Side-chain changes in a minibinder against an Armatimonas protein

The target is the 3-keto-disaccharide hydrolase domain-containing protein from Armatimonas.

Target sequence: MKALLALGAALFLAADPTPLFDGKTLTGWTTVAGKPIASGWEVADGTLHRATRAMDIVTEKTYDSFDLSFEWKVAPGTNSGLKYHFGKYGNSMVGIEYQLIDAAGAGDNHGKHSVGSIYDLFAADPKVLPKPAGEWNQSRIVVKEKKITHYLNGKKTAEVVLGSPEWNEALAKSKFKNQPDFGTKPGKILLQEHGGEVWFRNLNLTELPRSPK

Starting minibinder sequence: MADFYALPAAEKHRRYDEYAAELYRLFASPDQDENEAEIKALERLLMEMIFAIWESDEEEERR

Predicted starting complex, target first:
């Protein structure tokens, strides 16, 4: 007699989007040391503004697979960044970076260091350009299983699979070459202070389930 | 920094807070050019202290 097949379907339910920034407070954010944010980051009109020299800020929570959308604007000459999977790798605290820079006025902003690049690993598509300083850009980061995809203003800028041969080759040539597990762990979202002024708004993260295998 | 790594987690946090308060005072100072070397040194020190703090907090959570 034929054995009964149990048809099992793994239900992959994406979580509802969670505002990483509530538009009113810094609830859910700390310095990298886990401390309250004393100065330099201001909240006004639904906008998180790095107005003056400050320490970097991170989410209290860590995230693994996610779909993160955010809007950002920079003053002329500003260099900033959004990091994810931020945490300890070897003896360093680092994360995968979506580069945020004034492409017209700030220094090292080409290739692997351009807006929308996977910083120091994979160049952004050179046909996809940011809006000028003072104008809002919309960005999106999707980390699904091991695939990382960056978008700028609705267009894909970079895509790679963590642990692939091309990832490993890029890693070995990068500033992260001494952290062979770089970027592979769940980690925090970090907003970088690196001079100038940056604004963020509408930071929304949807946690994605891992695929069953 | 060797002595810092040996401190209990709570003491690491207290020491960090002292240096962080000094960095915030320097950020607010109108003499930024005169203080830039001190700011850079404190930023480096605080990052090393953060790494040690994260390790201590992880050990406490494992207990």
């Amino acid at each position: 007699m034929k054995a009964l097949l149990a048809l099992g379907a793994a239900l992959f339910l994406a979580a509802d989007p969670t505002p990483l920034f509530d538009g009113k407070t810094l609830t859910g954010w700390t310095t990298v040391a886990g401390k309250p944010i004393a100065s330099g980051w201001e909240v006004a009109d639904g906008t998180l503004h790095r107005a003056t020299r400050a320490m970097d800020i991170v989410t209290e929570k860590t995230y693994d697979s996610f779909d993160l959308s955010f809007e950002w604007k920079v003053a002329p000459g500003t260099n900033s960044g959004l990091k994810y999977h931020f945490g300890k790798y070897g003896n360093s605290m680092v994360g995968i970076e979506y580069q945020l820079i004034d492409a017209a006025g700030a220094g090292d902003n080409h290739g692997k260091h351009s807006v929308g690049s996977i910083y120091d690993l994979f160049a952004a598509d050179p046909k996809v350009l940011p809006k000028p300083a003072g104008e809002w850009n919309q960005s999106r980061i999707v980390v699904k299983e091991k695939k990382i995809t960056h978008y700028l203003n609705g267009k894909k800028t970079a895509e790679v699979v963590l642990g692939s041969p091309e990832w490993n080759e890029a890693l070995a040539k990068s500033k992260f070459k001494n952290q062979p597990d770089f970027g592979t762990k769940p980690g925090k979202i970090l907003l970088q202070e690196h001079g100038g002024e940056v604004w963020f708004r509408n930071l929304n993260l949807t946690e994605l389930p891992r695929s069953p295998k | 920094m060797a002595d810092f790594y040996a401190l209990p987690a709570a003491e690491k946090h207290r020491r960090y807070d002292e240096y962080a308060a000094e960095l915030y005072r320097l950020f607010a100072s109108p003499d930024q050019d005169e203080n830039e070397a001190e700011i850079k040194a404190l930023e480096r020190l605080l990052m090393e202290m953060i790494f040690a703090i994260w390790e201590s907090d992880e050990e406490e959570e494992r207990r």

All structures and outcomes described here come from computational prediction, not from measurement.

The first step, H13→F in helix 1 of the binder, reduces predicted binding. Histidine both lies against target K35 and hydrogen-bonds to it, whereas phenylalanine, having no polar side-chain atom, keeps only the packing. Binder W54 also loses its hydrogen bond to the backbone of target V32 and its contacts with target F86 and K188. The starting design remains the current lead.

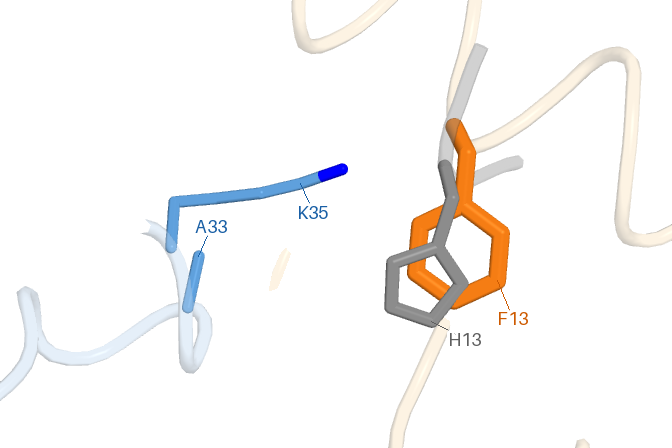
H13→F is shown beside target A33 and K35, with the old side chain in gray, the new one in orange and target residues in blue. Only one of the repeated predictions is pictured each time, with dashes for its possible hydrogen bonds; the text follows the consensus of the predictions, so the two can differ.

In helix 2, I39→L leaves predicted binding unchanged. Both aliphatic isomers rest against the target loop residue R53, and a new contact between binder F51 and target S92 brings no evident benefit. The mutation is not kept.

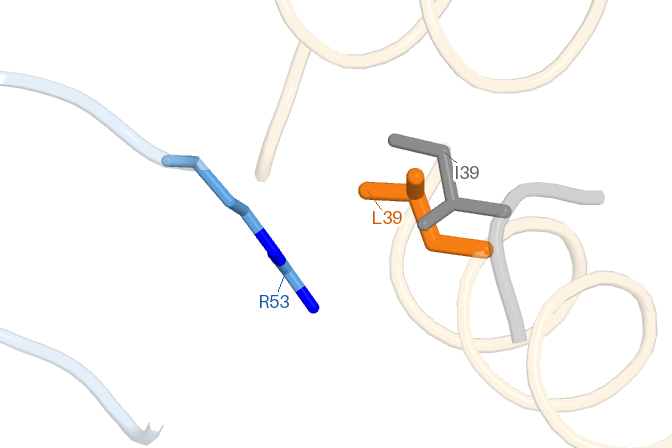
I39→L is shown beside target R53.

The pair F4→Y + Y19→K is computed to be favorable and gives the new lead. Neither position, one in a binder loop and the other in helix 1, touches the target consistently before or after, so the contacts do not explain the gain.

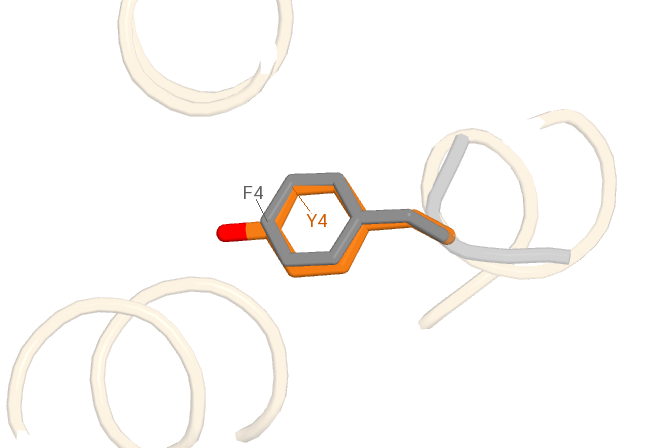
F4→Y is shown with no target residue near enough to draw.

With Y24→E in helix 1, the modelled interaction is about as strong as before. Glutamate preserves the tyrosine's contacts with target A38 and M55 and adds a hydrogen bond to target S39, while binder E55 loses contact with target K88. The ring appears dispensable, but the current lead retains it.

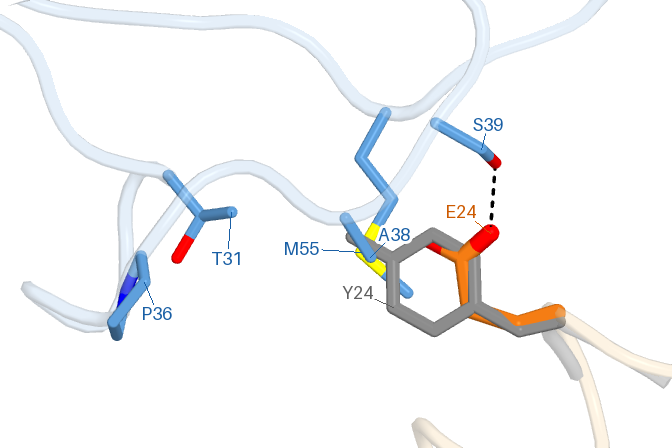
Y24→E is shown with target A38, S39 and M55.

L46→F, in helix 2, has no appreciable effect on predicted binding and is set aside. The larger ring settles against target M55, which leucine only grazes, but binder M47 loses its contact with target M93. One hydrophobic contact may simply be traded for another.

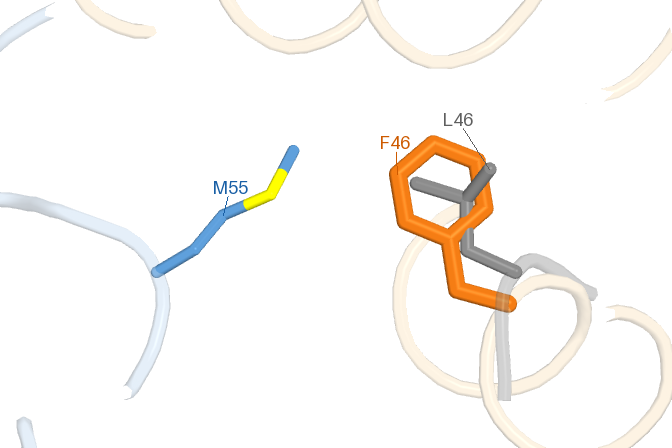
L46→F is shown next to target M55.

The combination Y16→E + F27→K + F51→W + I53→V is predicted to impair binding. In helix 1, E16 keeps the tyrosine's contact with target A33 but not with K35. Binder K27 bonds to target E193 and the A54 backbone, yet places a positive charge beside target R53, where phenylalanine was neutral. In helix 2, W51 extends its reach to target G90 and S92, hydrogen-bonding to the G90 backbone, while position 53 makes no lasting contact. Binder H13 and E43 also lose their respective bonds to target K35 and R53. The losses seem to outweigh the additions, though no single mutation can be blamed, and all are discarded.

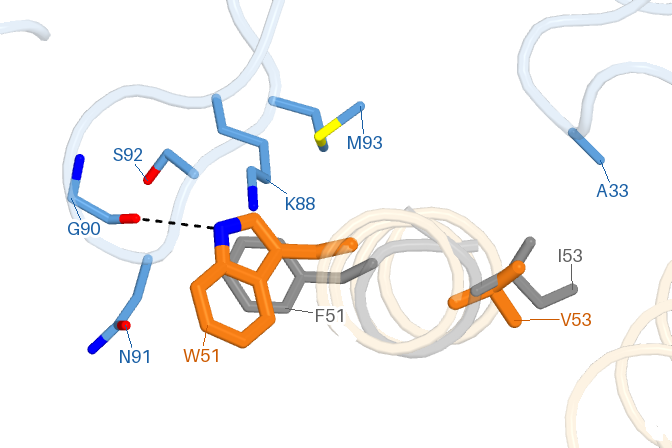
F51→W + I53→V is shown with target A33, K88, G90, N91, S92 and M93.

Under Y16→D + F27→L, the modelled interaction gets much weaker, and the current lead stands. Leucine still meets target R53 and A54, but the short aspartate scarcely reaches target A33 and K35, against which the tyrosine lies. Binder E43 also comes near the like-charged target E193. Lost packing at position 16 is a plausible contributor, although this pair does not isolate it.

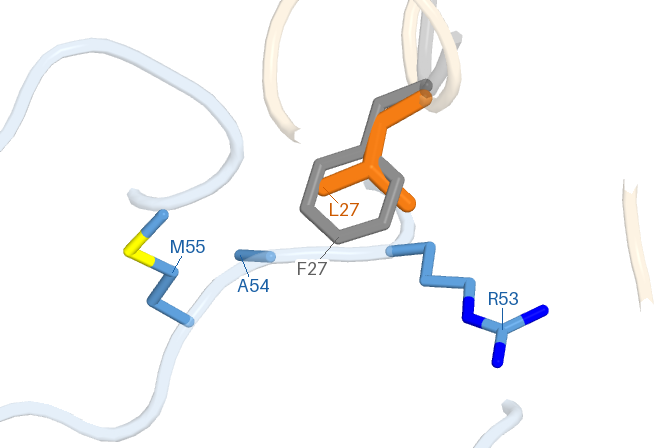
F27→L is shown with target R53, A54 and M55.

The charge reversal E43→R in helix 2 is computed to be neutral. The salt bridge to target R53 gives way to an encounter between positive charges, but arginine pairs with target E193 and hydrogen-bonds to the backbone of target A54. This patch apparently offers a partner for either charge, and glutamate stays.

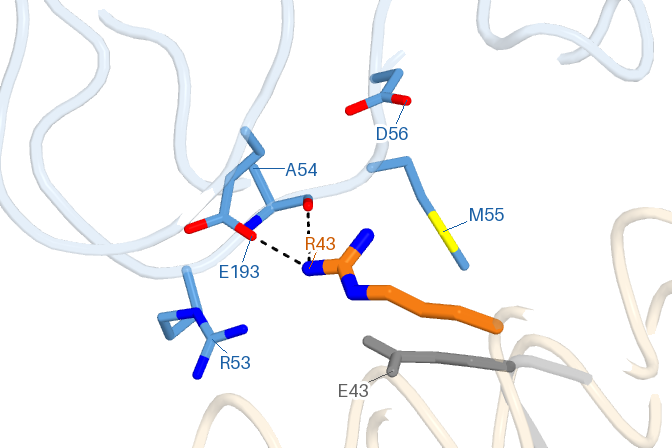
E43→R is shown among target R53, A54 and E193.

Predicted binding is unchanged by F51→I in helix 2, which is not adopted. Isoleucine maintains the contacts with target K88 and M93 and exchanges target N91 for S92, while binder W54 loses its hydrogen bond to target V32. An aliphatic side chain seems adequate against these strands.

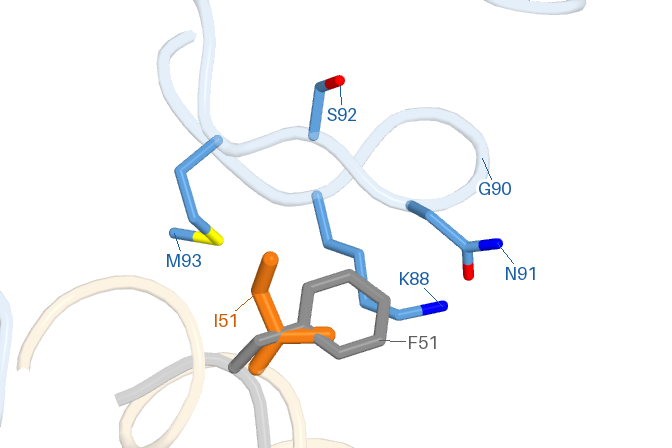
F51→I is shown against target K88, N91, S92 and M93.

On its own, F27→L is expected to reduce affinity, so phenylalanine remains. Leucine touches target R53 but not A54, and nearby binder L23 loses contact with target M55. In this background the broad ring may help seat helix 1 along the target loop. The penalty is smaller than with Y16→D included, implying that the aspartate carries a cost of its own.

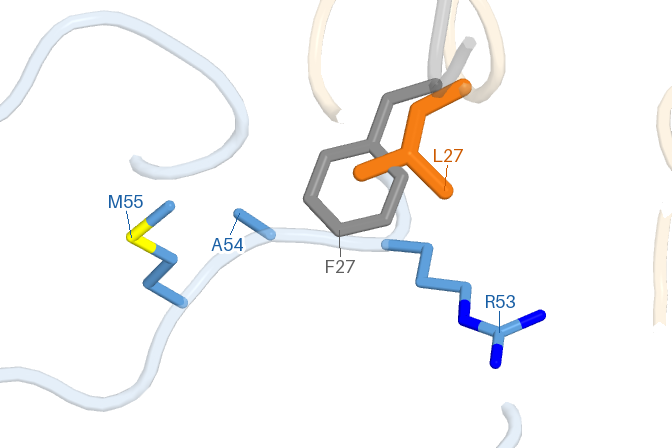
F27→L is shown beside target R53, A54 and M55.

A20→M + L23→W + F27→Q + F51→S is computed to be unfavorable and is dropped. The enlarged helix 1 side chains gain contacts, M20 with target M55 and W23 with target R53 and A54, but binder Q27 gives up target A54. Binder S51 hydrogen-bonds to the backbone of target N91 yet no longer covers target K88, which also loses its salt bridge to binder E58. Binder Y24 parts from target M55. Replacing two hydrophobic rings with polar groups may cost more than the added bulk returns.

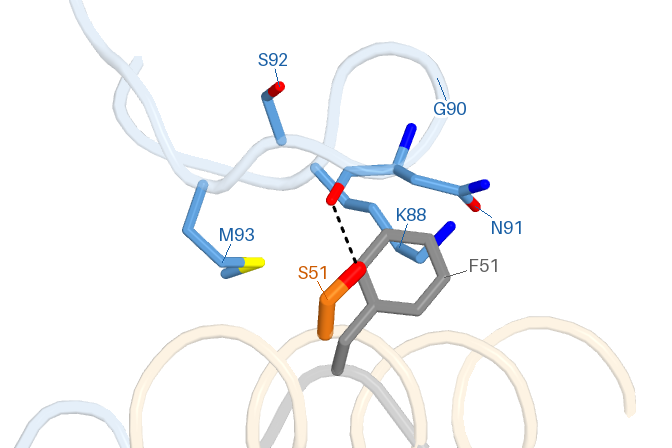
F51→S is shown with target K88, N91 and M93.

The mutation I50→A in helix 2 improves predicted binding and joins the current lead. Alanine still contacts target V32 and A33, though no longer M93, and binder M47 now reaches target V32. A smaller side chain may let the helix fit more comfortably against this loop.

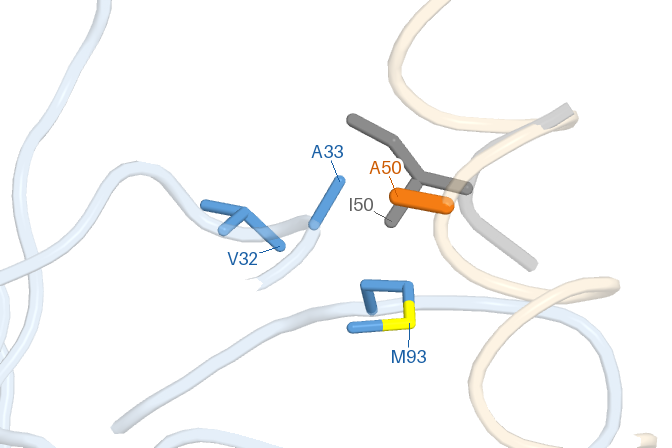
I50→A is shown facing target V32, A33 and M93.

H13→W + F27→I is expected to reduce affinity sharply, and neither is retained. Tryptophan lies against target A33 and K35 without the histidine's hydrogen bond, while isoleucine holds target R53 but loses A54. Both losses echo earlier single mutations at these helix 1 positions, so both may contribute.

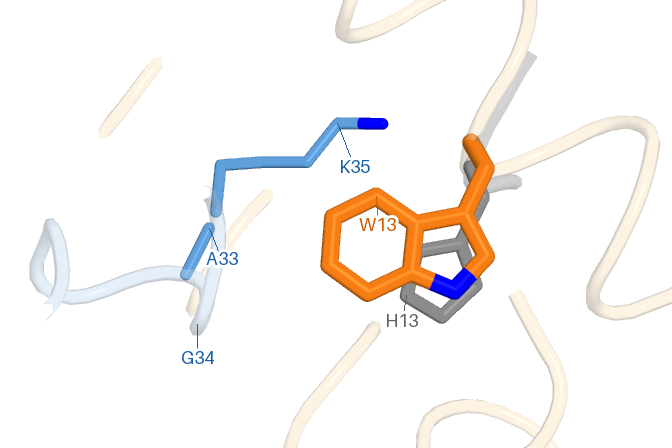
H13→W is shown beside target A33, G34 and K35.

With Y5→R + Y24→E + Q32→M + A52→G, the modelled interaction gets stronger, and this design becomes the current lead. Binder E24 exchanges contact with target M55 for a hydrogen bond to target S39. In helix 2, M32 lies along target R53, which glutamine only brushes. Binder R5, in a loop, just reaches target N91, and G52 makes no steady contact, although neighboring F51 gains one with target G90. The benefit can be assigned only to the set.

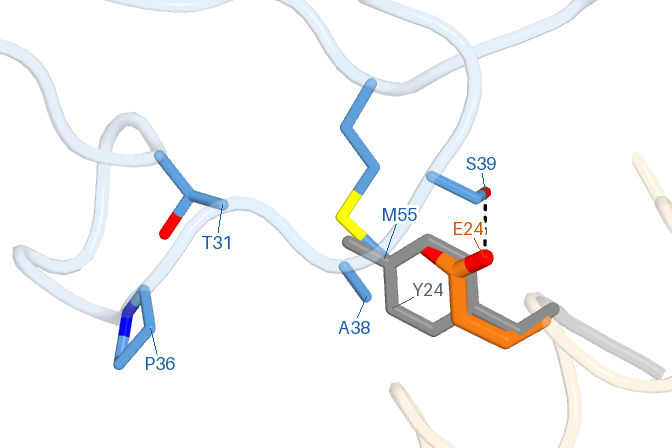
Y24→E is shown near target A38, S39 and M55.

Applied to this lead, F27→L leaves predicted binding essentially unchanged and is not carried forward. Leucine again loses target A54, but binder W54 and E58 gain packing against target V32 and K88, respectively. These contacts, or binder M32 on target R53, may compensate, suggesting that the ring's value depends on its surroundings.

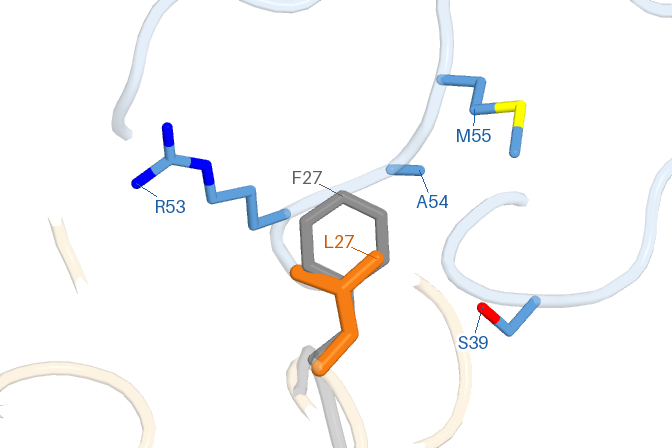
F27→L is shown with target S39, R53, A54 and M55.

E24→K + A50→L + F51→L + E58→D is predicted to impair binding severely and is rejected. Binder K24 loses the hydrogen bond to target S39, L50 restores bulk against target M93 where trimming had helped, and L51 gives up target G90. Binder D58, one methylene shorter than glutamate, no longer forms the salt bridge to target K88. Binder Y16, L23 and M47 lose contacts too, so the damage cannot be traced to one mutation.

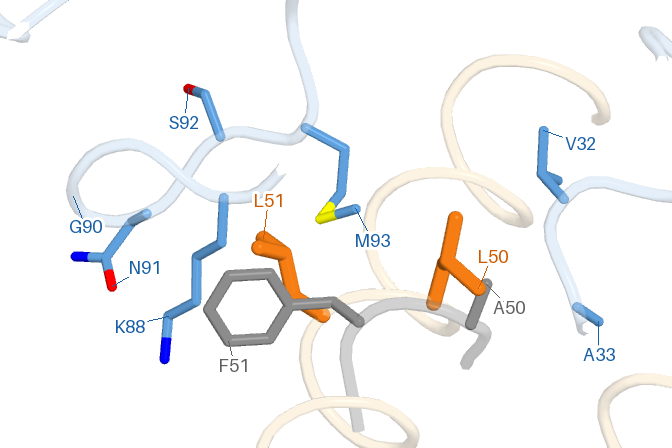
A50→L + F51→L is shown with target V32, A33, K88, G90 and M93.

After E24→Y + M32→V, expected affinity is about the same and the current lead is kept. Tyrosine recovers target M55 at the expense of the bond to target S39, valine hardly reaches target R53, and binder W54 gains packing against target V32. The earlier gain therefore does not seem to require the pairing of binder E24 and M32.

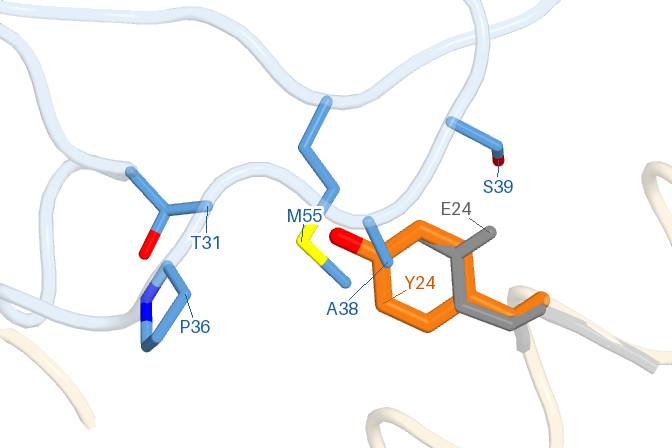
E24→Y is shown near target A38, S39 and M55.

Predicted binding is greatly reduced by D17→E + I53→V, which is discarded. In the current lead, D17 in helix 1 forms a salt bridge with target K35, and I53 in helix 2 skims target A33. The variant cannot be placed reliably on the target, so contacts cannot explain why two conservative mutations cost so much.

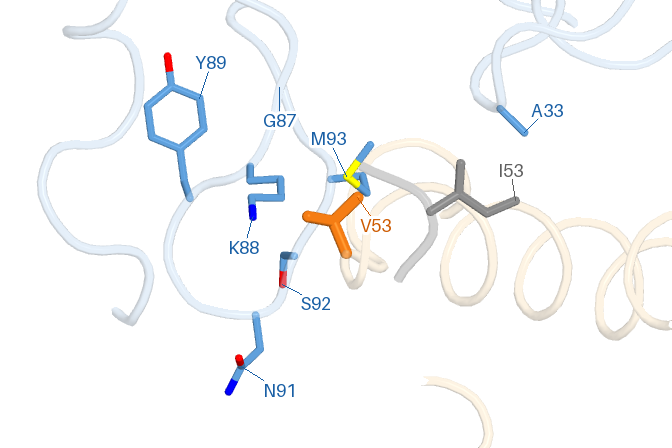
I53→V is shown near target A33, K88 and M93, with the variant superimposed on the earlier design's pose.

The best design overall carries F4→Y + Y5→R + Y19→K + Y24→E + Q32→M + I50→A + A52→G. Its interface is confidently modelled, and its predicted binding is greatly improved over the start.

Final minibinder sequence: MADYRALPAAEKHRRYDEKAAELERLFASPDMDENEAEIKALERLLMEMAFGIWESDEEEERR

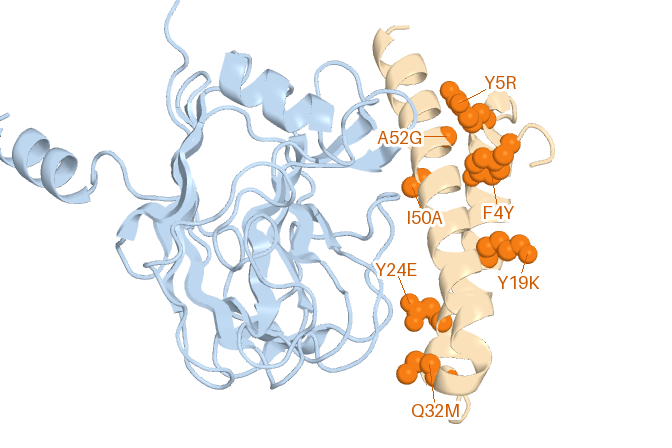
The final complex is shown with the target in pale blue, the binder in pale orange and side chains that differ from the start as orange spheres.

Against this target, the predictions favor a first helix that surrounds target K35 with a hydrogen-bonding histidine at binder position 13, an aromatic ring at 16 and a salt-bridging aspartate at 17. The target loop from R53 to M55 is served by hydrophobic binder residues at 23 and 27, with phenylalanine the most dependable at 27, and by a salt bridge from binder E36. Binder position 24 accepts tyrosine or glutamate, and 43 accepts glutamate or arginine.

On the second helix, the predictions favor a small residue at 50 against target V32 and A33, and a sizeable hydrophobic one at 51 over target K88 and M93. Binder M47 and W54, never varied, also cover target M93, and a glutamate at 58 is long enough to pair with target K88. The predictions argue against losing the hydrogen bond at binder position 13 or restoring bulk at 50. With less certainty, because these mutations come only in combinations, they also disfavor acids at 16, polar residues at 27 and 51, lysine at 24, and changes in the length of the acids at 17 and 58.